Mutating a minibinder against an Agrococcus antitoxin-domain protein

The target was the antitoxin Xre/MbcA/ParS-like toxin-binding domain-containing protein from Agrococcus.

Target sequence: MTMQLDLDAAVRESEDARLRIAVASLGSPAAFALLAGVHRSQPTRWLKHQGRPSAATQRLVDDVALVATKFVRVWPAEVFQDWLDGSNAFLAGASPKECLRAGRASDVLAALEGELAGVYA

Starting binder sequence: DEEIEILLEKLKESKDEEERKKIIEELKKIFKEEGYDKDEVAALAFKYLGDEDLIAEILRAFS

All structures and outcomes here were computed, and none was measured in an experiment.

Step 1 changed the binder's lysine 47 to tyrosine and glutamate 52 to tyrosine. Lys47, in helix 3, had rested on the target's Ala77 and formed a salt bridge with its Glu78. Glu52, in helix 4, had lain against the target's Arg18, Ile21, Ala65 and Thr69 and hydrogen-bonded to the backbone of Leu66. Predicted affinity decreased sharply, and the starting design remained the incumbent, the best so far. The variant could not be placed reliably on the target. The lost charge pair or a bulky ring at the enclosed position 52 could each have been responsible.

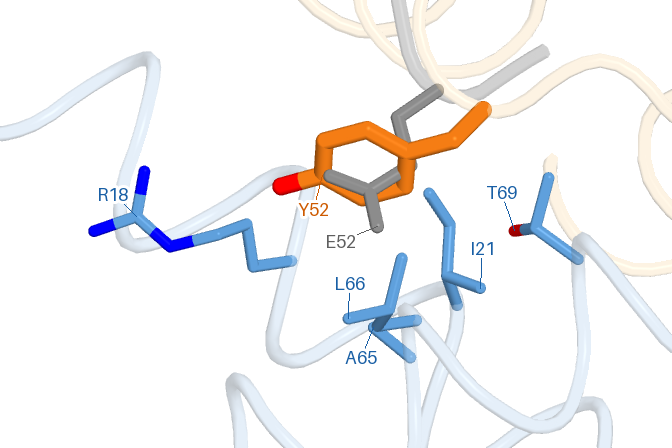
Glutamate 52 to tyrosine near the target's Arg18, Ile21 and Thr69, with the old side chain gray, the new one orange and target residues blue. Dashes in these pictures mark polar contacts in a single prediction; the text counts only contacts that most of the models share.

Step 2 paired leucine 49 to alanine with glutamate 52 to tyrosine. Leu49, in the loop between helices 3 and 4, had only grazed the target's Val72, while Glu52 held the contacts just described. The pair was predicted to destabilize the complex greatly and was dropped. Again no dependable binding mode emerged. Tyr52 was common to both steps, which made it the natural suspect, although it was never tried alone.

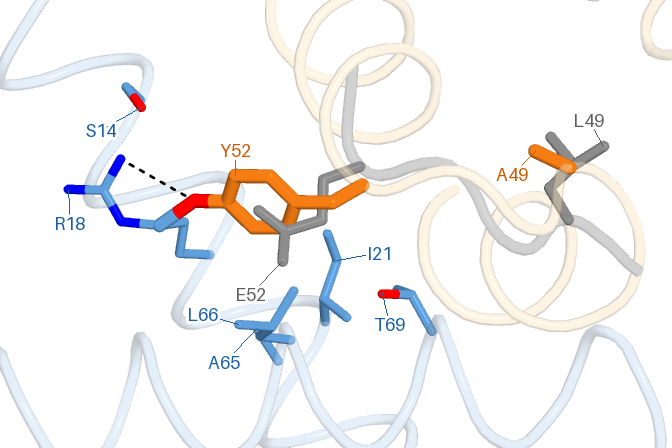
Leucine 49 to alanine and glutamate 52 to tyrosine, with the target's Arg18, Ile21, Ala65 and Thr69.

In step 3 the only mutation was arginine 60 to histidine. Arg60, in helix 4, had made a salt bridge with the target's Glu13. A large decrease in predicted affinity left the incumbent in place. The model found no convincing arrangement of the two chains. Histidine is shorter and mostly uncharged at neutral pH, so it probably made a poor substitute for a long, positive side chain beside an acidic patch.

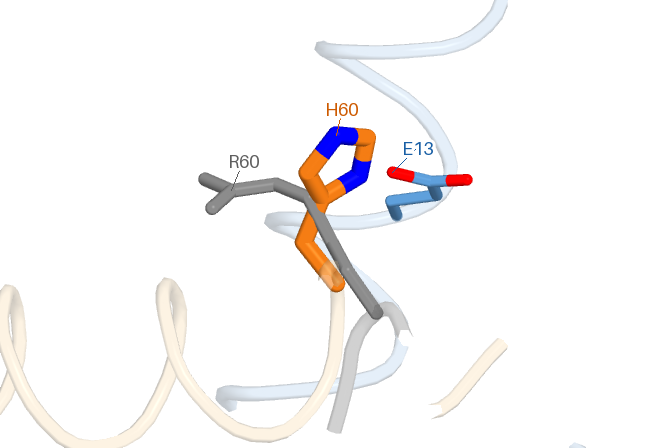
Arginine 60 to histidine beside the target's Glu13.

Step 4 combined aspartate 39 to tryptophan with glutamate 52 to serine. Asp39, in helix 3, had been salt-bridged to the target's Arg20, and Glu52 had reached between the target's Ile21 and Thr69. The mutations were predicted to destabilize the complex severely, and neither was kept. The binder's placement became uncertain. Tryptophan could not supply the countercharge for Arg20, and serine was probably too short to cover the surface glutamate had reached, but these effects could not be separated.

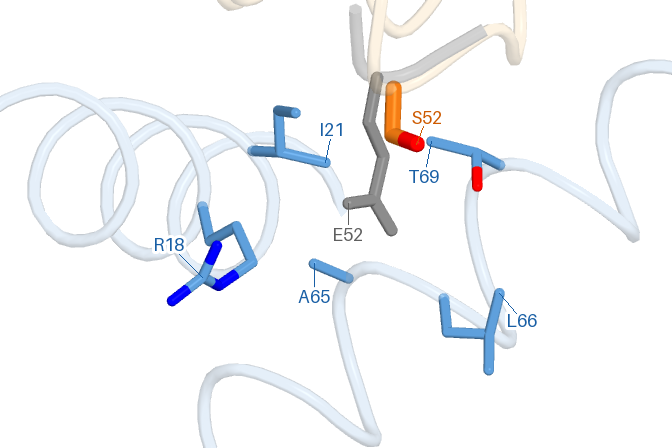
Glutamate 52 to serine, laid onto the earlier design's pose, with the target's Arg18, Ile21 and Thr69.

Step 5 took glutamate 52 to glutamine and arginine 60 to lysine, altering the residue bonded to the backbone of the target's Leu66 and the one paired with its Glu13. Predicted affinity increased, and this variant became the incumbent. Gln52 lay against the target's Ile21, Ala65 and Thr69 without the backbone hydrogen bond, and Lys60 only brushed Glu13. The contacts, having thinned, did not explain the gain. Glutamine may have kept a useful length while avoiding a partly buried charge, and lysine stayed positive, but neither could be credited alone.

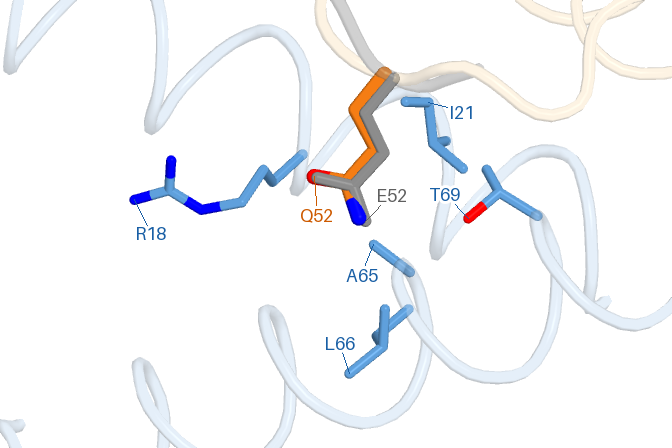
Glutamate 52 to glutamine among the target's Arg18, Ile21, Ala65, Leu66 and Thr69.

Step 6 introduced glutamate 33 to arginine and alanine 56 to isoleucine. Glu33, in helix 2, had no lasting contact with the target, and Ala56, in helix 4, had only just reached the target's Ala17. Together they were predicted to stabilize the complex, and both were carried forward. Ile56 now sat against Ala17, while Arg33 stayed out of the interface. The binder's Lys60 also gained a hydrogen bond to the target's Ser14, and Gln52 lost touch with the target's Ile21. A larger nonpolar side chain filling the space over Ala17 was the likelier cause, though an indirect contribution from Arg33 remained possible.

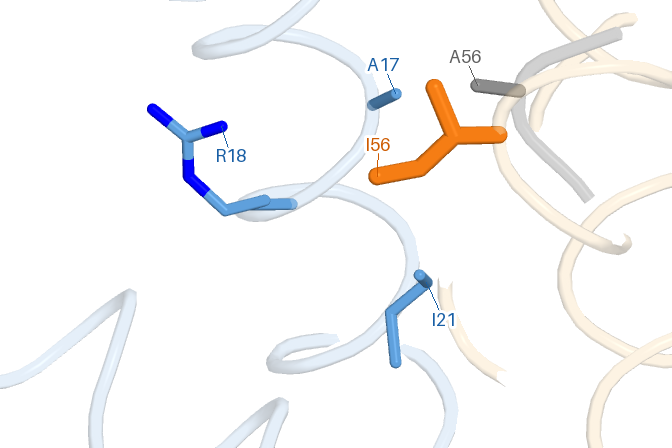
Alanine 56 to isoleucine near the target's Ala17, Arg18 and Ile21.

Step 7 changed isoleucine 56 to leucine, at the position resting on the target's Ala17. Predicted affinity decreased, so Ile56 was retained. Leu56 touched both Ser14 and Ala17 of the target, but the hydrogen bond from the binder's Lys60 to Ser14 disappeared. Gln52 shifted as well, leaving the target's Arg18 for Ile21 and Ala65 and bonding to the Ala65 backbone. Leucine branches farther from the main chain than isoleucine and may have crowded Ser14. The new contacts evidently did not compensate for what was lost.

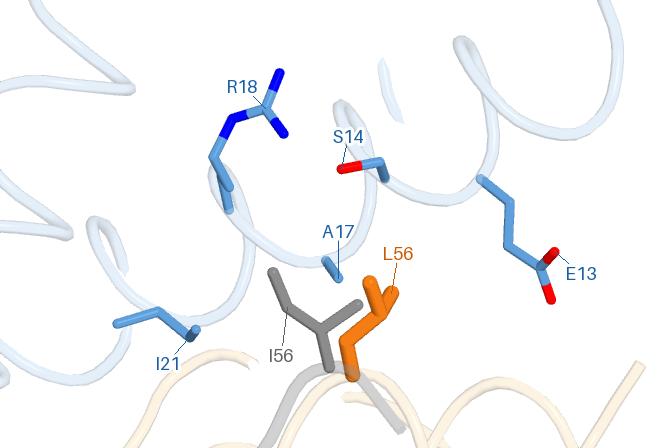
Isoleucine 56 to leucine, with the target's Glu13, Ser14, Ala17 and Arg18.

Step 8 brought phenylalanine 46 to glycine and lysine 60 to arginine. Phe46, in helix 3, had nestled among the target's Ala24, Ser25, Ala68, Thr69, Val72 and Ala77. Lys60 had lain along the target's Glu13 and Ser14, hydrogen-bonding to the latter. The complex was predicted to be strongly destabilized, and the incumbent stood. No trustworthy bound structure was obtained. Since arginine at 60 had been tolerated in the starting design, suspicion fell on glycine, which would empty a largely nonpolar pocket and could also loosen the helix.

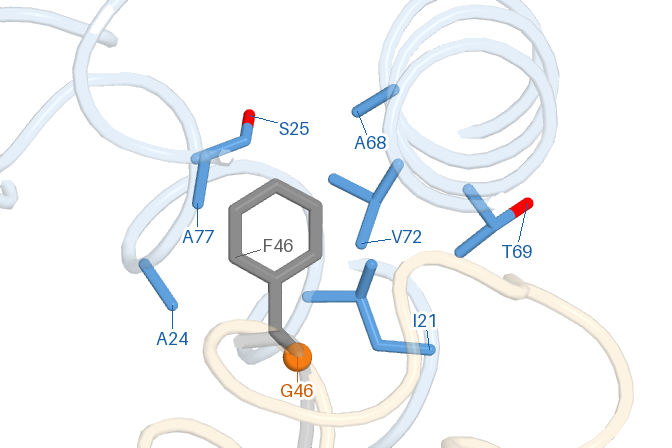
Phenylalanine 46 to glycine, laid onto the earlier design's pose, with the target's Ala24, Ser25, Ala68 and Val72.

In step 9 the mutations were alanine 42 to isoleucine and aspartate 51 to glutamate. Ala42, in helix 3, had sat against the target's Arg20, and Asp51, in the loop, had skimmed its Thr69. Predicted affinity fell steeply, and both were discarded. The binder no longer had a well-defined position on the target. The loop mutation was conservative and peripheral, so a lack of room for isoleucine against Arg20 seemed the more plausible explanation.

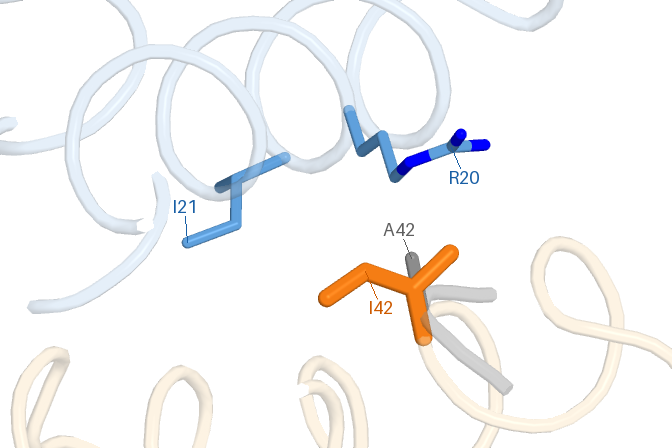
Alanine 42 to isoleucine next to the target's Arg20 and Ile21.

Step 10 joined alanine 42 to isoleucine with isoleucine 55 to phenylalanine. Ala42 had met the target's Arg20, and Ile55, in helix 4, had leaned on the target's Ile21. This combination was predicted to destabilize the complex heavily and was set aside. It yielded no reliable complex to inspect. Both mutations added bulk where the helices already touched. The result fitted the idea that position 42 needed to be small, and it left the separate effect of Phe55 unknown.

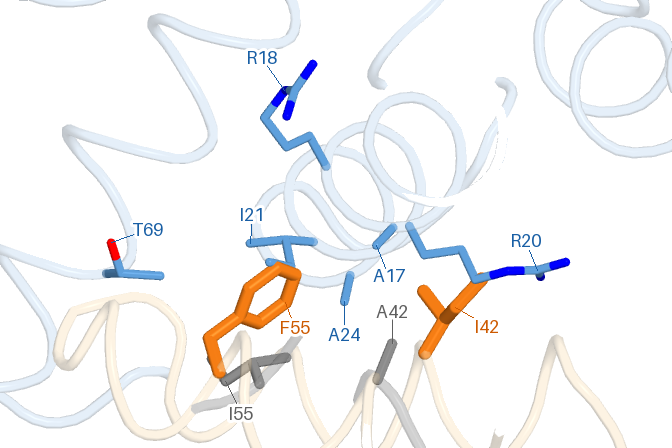
Alanine 42 to isoleucine and isoleucine 55 to phenylalanine, laid onto the earlier design's pose, near the target's Arg20 and Ile21.

Step 11 tried phenylalanine 46 to tyrosine, in the target pocket lined by Ala24, Ser25, Ala68, Thr69, Val72 and Ala77. Predicted affinity was essentially unchanged, and the incumbent kept Phe46. Tyr46 preserved the same contacts apart from Thr69. The aromatic ring appeared to do the work, with the hydroxyl accommodated but bringing no clear benefit.

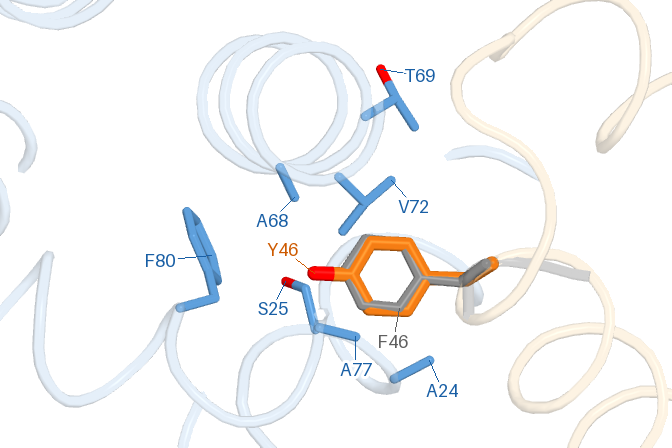
Phenylalanine 46 to tyrosine among the target's Ala24, Ser25, Ala68, Val72 and Ala77.

Step 12 changed phenylalanine 46 to asparagine and leucine 59 to tyrosine. Phe46 had occupied that same pocket, and Leu59, in helix 4, had covered the target's Ala17 and Arg20. A major drop in predicted affinity followed, leaving the incumbent as it was. The variant's binding mode was unresolved. A small polar amide would be a poor filling for a pocket that had accepted either aromatic ring, though Tyr59 might also have been too large for its site.

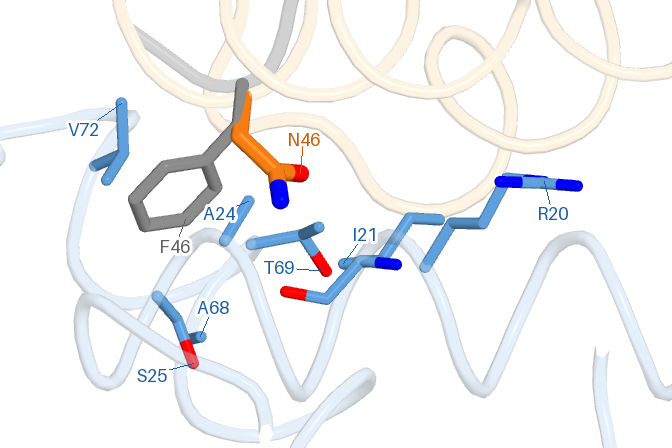
Phenylalanine 46 to asparagine, laid onto the earlier design's pose, with the target's Ala24, Ser25, Ala68 and Val72.

Step 13 made the mutations leucine 49 to tyrosine and isoleucine 56 to lysine. Leu49 had lightly touched the target's Thr69 and Val72, and Ile56 had rested on its Ala17. They were predicted to destabilize the complex markedly and were not adopted. The two chains could not be docked with any certainty. Lysine would put a positive charge on a nonpolar spot near the target's Arg18, a plausible penalty, but the ring in the loop may have contributed too.

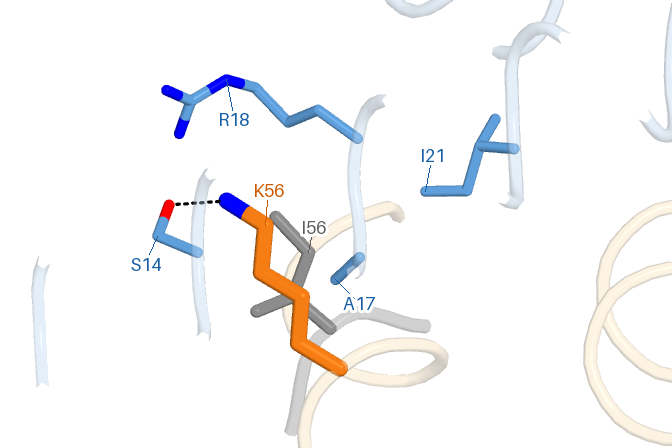
Isoleucine 56 to lysine near the target's Ser14, Ala17, Arg18 and Ile21.

Step 14 consisted of isoleucine 30 to alanine in helix 2, where the old residue had made no persistent contact with the target. The mutation was predicted to stabilize the complex, giving a new incumbent. Ala30 did not engage the target either, so the contacts offered no explanation. Alanine favors helices and may have helped the binder's own fold.

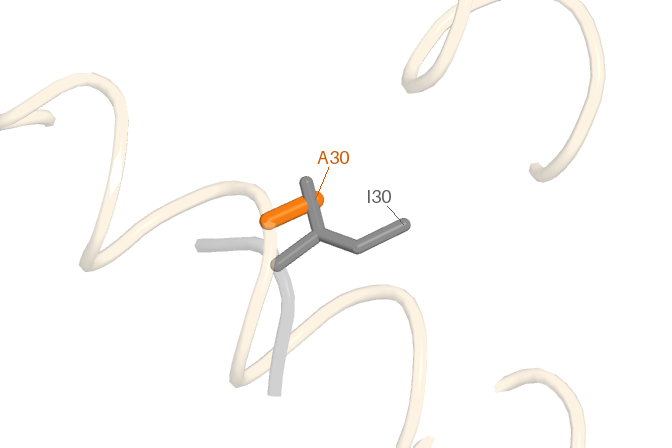
Isoleucine 30 to alanine, with no target residue close enough to be drawn.

Step 15 combined isoleucine 56 to threonine with leucine 59 to glutamine. Both old residues had lain on the target's Ala17, and Leu59 had also met its Arg20. Predicted affinity decreased greatly, and the mutations were left behind. No credible placement of the binder remained. Making both side chains polar probably weakened the hydrophobic face of helix 4, although the share of each was unknown.

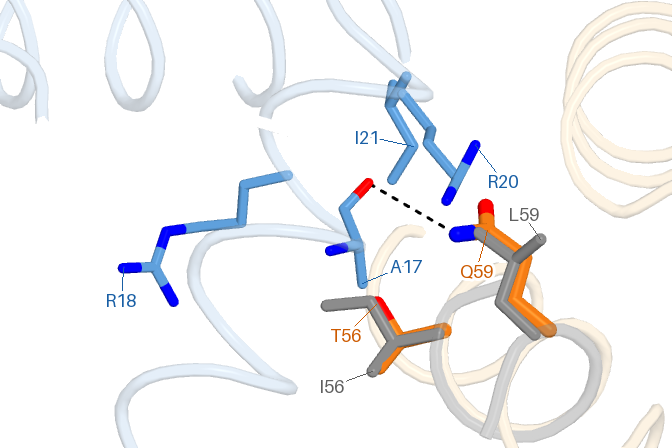
Isoleucine 56 to threonine and leucine 59 to glutamine, with the target's Ala17, Arg18, Arg20 and Ile21.

Step 16 changed isoleucine 6 to glutamate in helix 1 and phenylalanine 62 to valine in helix 4. Neither old residue had been in regular contact with the target. Predicted affinity rose, and both mutations were kept. The new side chains also stayed clear of the target, so the interface did not account for the gain. An effect on the binder's own packing or surface was possible, from either mutation or both.

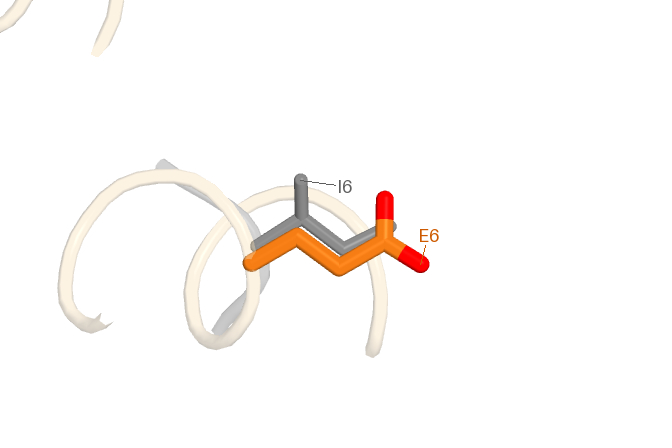
Isoleucine 6 to glutamate, with no target residue near enough to be drawn.

The incumbent after step 16 was the best design overall, with a confidently modelled interface and a predicted affinity far above that of the start. It carried Glu6, Ala30, Arg33, Gln52, Ile56, Lys60 and Val62.

Final binder sequence: DEEIEELLEKLKESKDEEERKKIIEELKKAFKREGYDKDEVAALAFKYLGDQDLIIEILKAVS

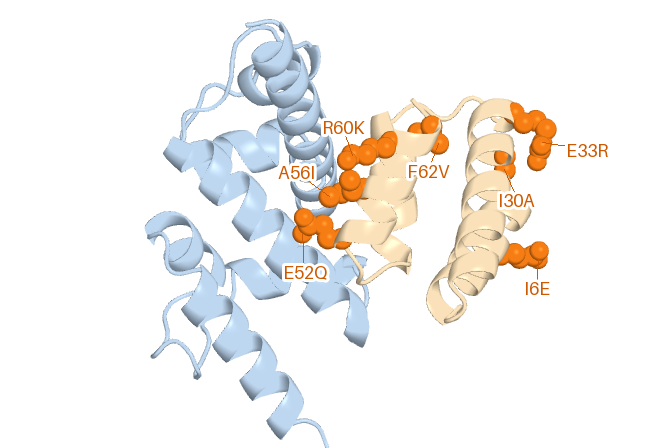
The whole final complex, with the target pale blue, the binder pale orange and the side chains that differ from the start as orange spheres.

The predictions favored an interface carried by the binder's helices 3 and 4. On helix 3, they favored an aromatic ring at 46, phenylalanine or tyrosine, in the target pocket around Ser25, Ala68, Val72 and Ala77. The final design met the target's Arg20 with Lys38, an acidic Asp39 and a small Ala42, and paired Lys47 with the target's Glu78. The backbone of the binder's Gly50 hydrogen-bonded to the target's Arg73. These residues persisted from the start, but apart from position 46 none was tested alone.

On helix 4, the predictions favored aliphatic side chains at 55, 56 and 59 over the target's Ala17, Arg20 and Ile21, with isoleucine preferred to leucine at 56. Glutamine at 52, by the target's Arg18 and Thr69, and lysine at 60, by its Glu13 and Ser14, were favored as a pair. The clearest thing to avoid was histidine at 60. On the weaker evidence of paired mutations, the predictions also disfavored a small or polar replacement for the ring at 46, extra bulk at 42, tyrosine or serine at 52, polar or charged residues on the hydrophobic face of helix 4, and loss of the salt bridges at 39 and 47.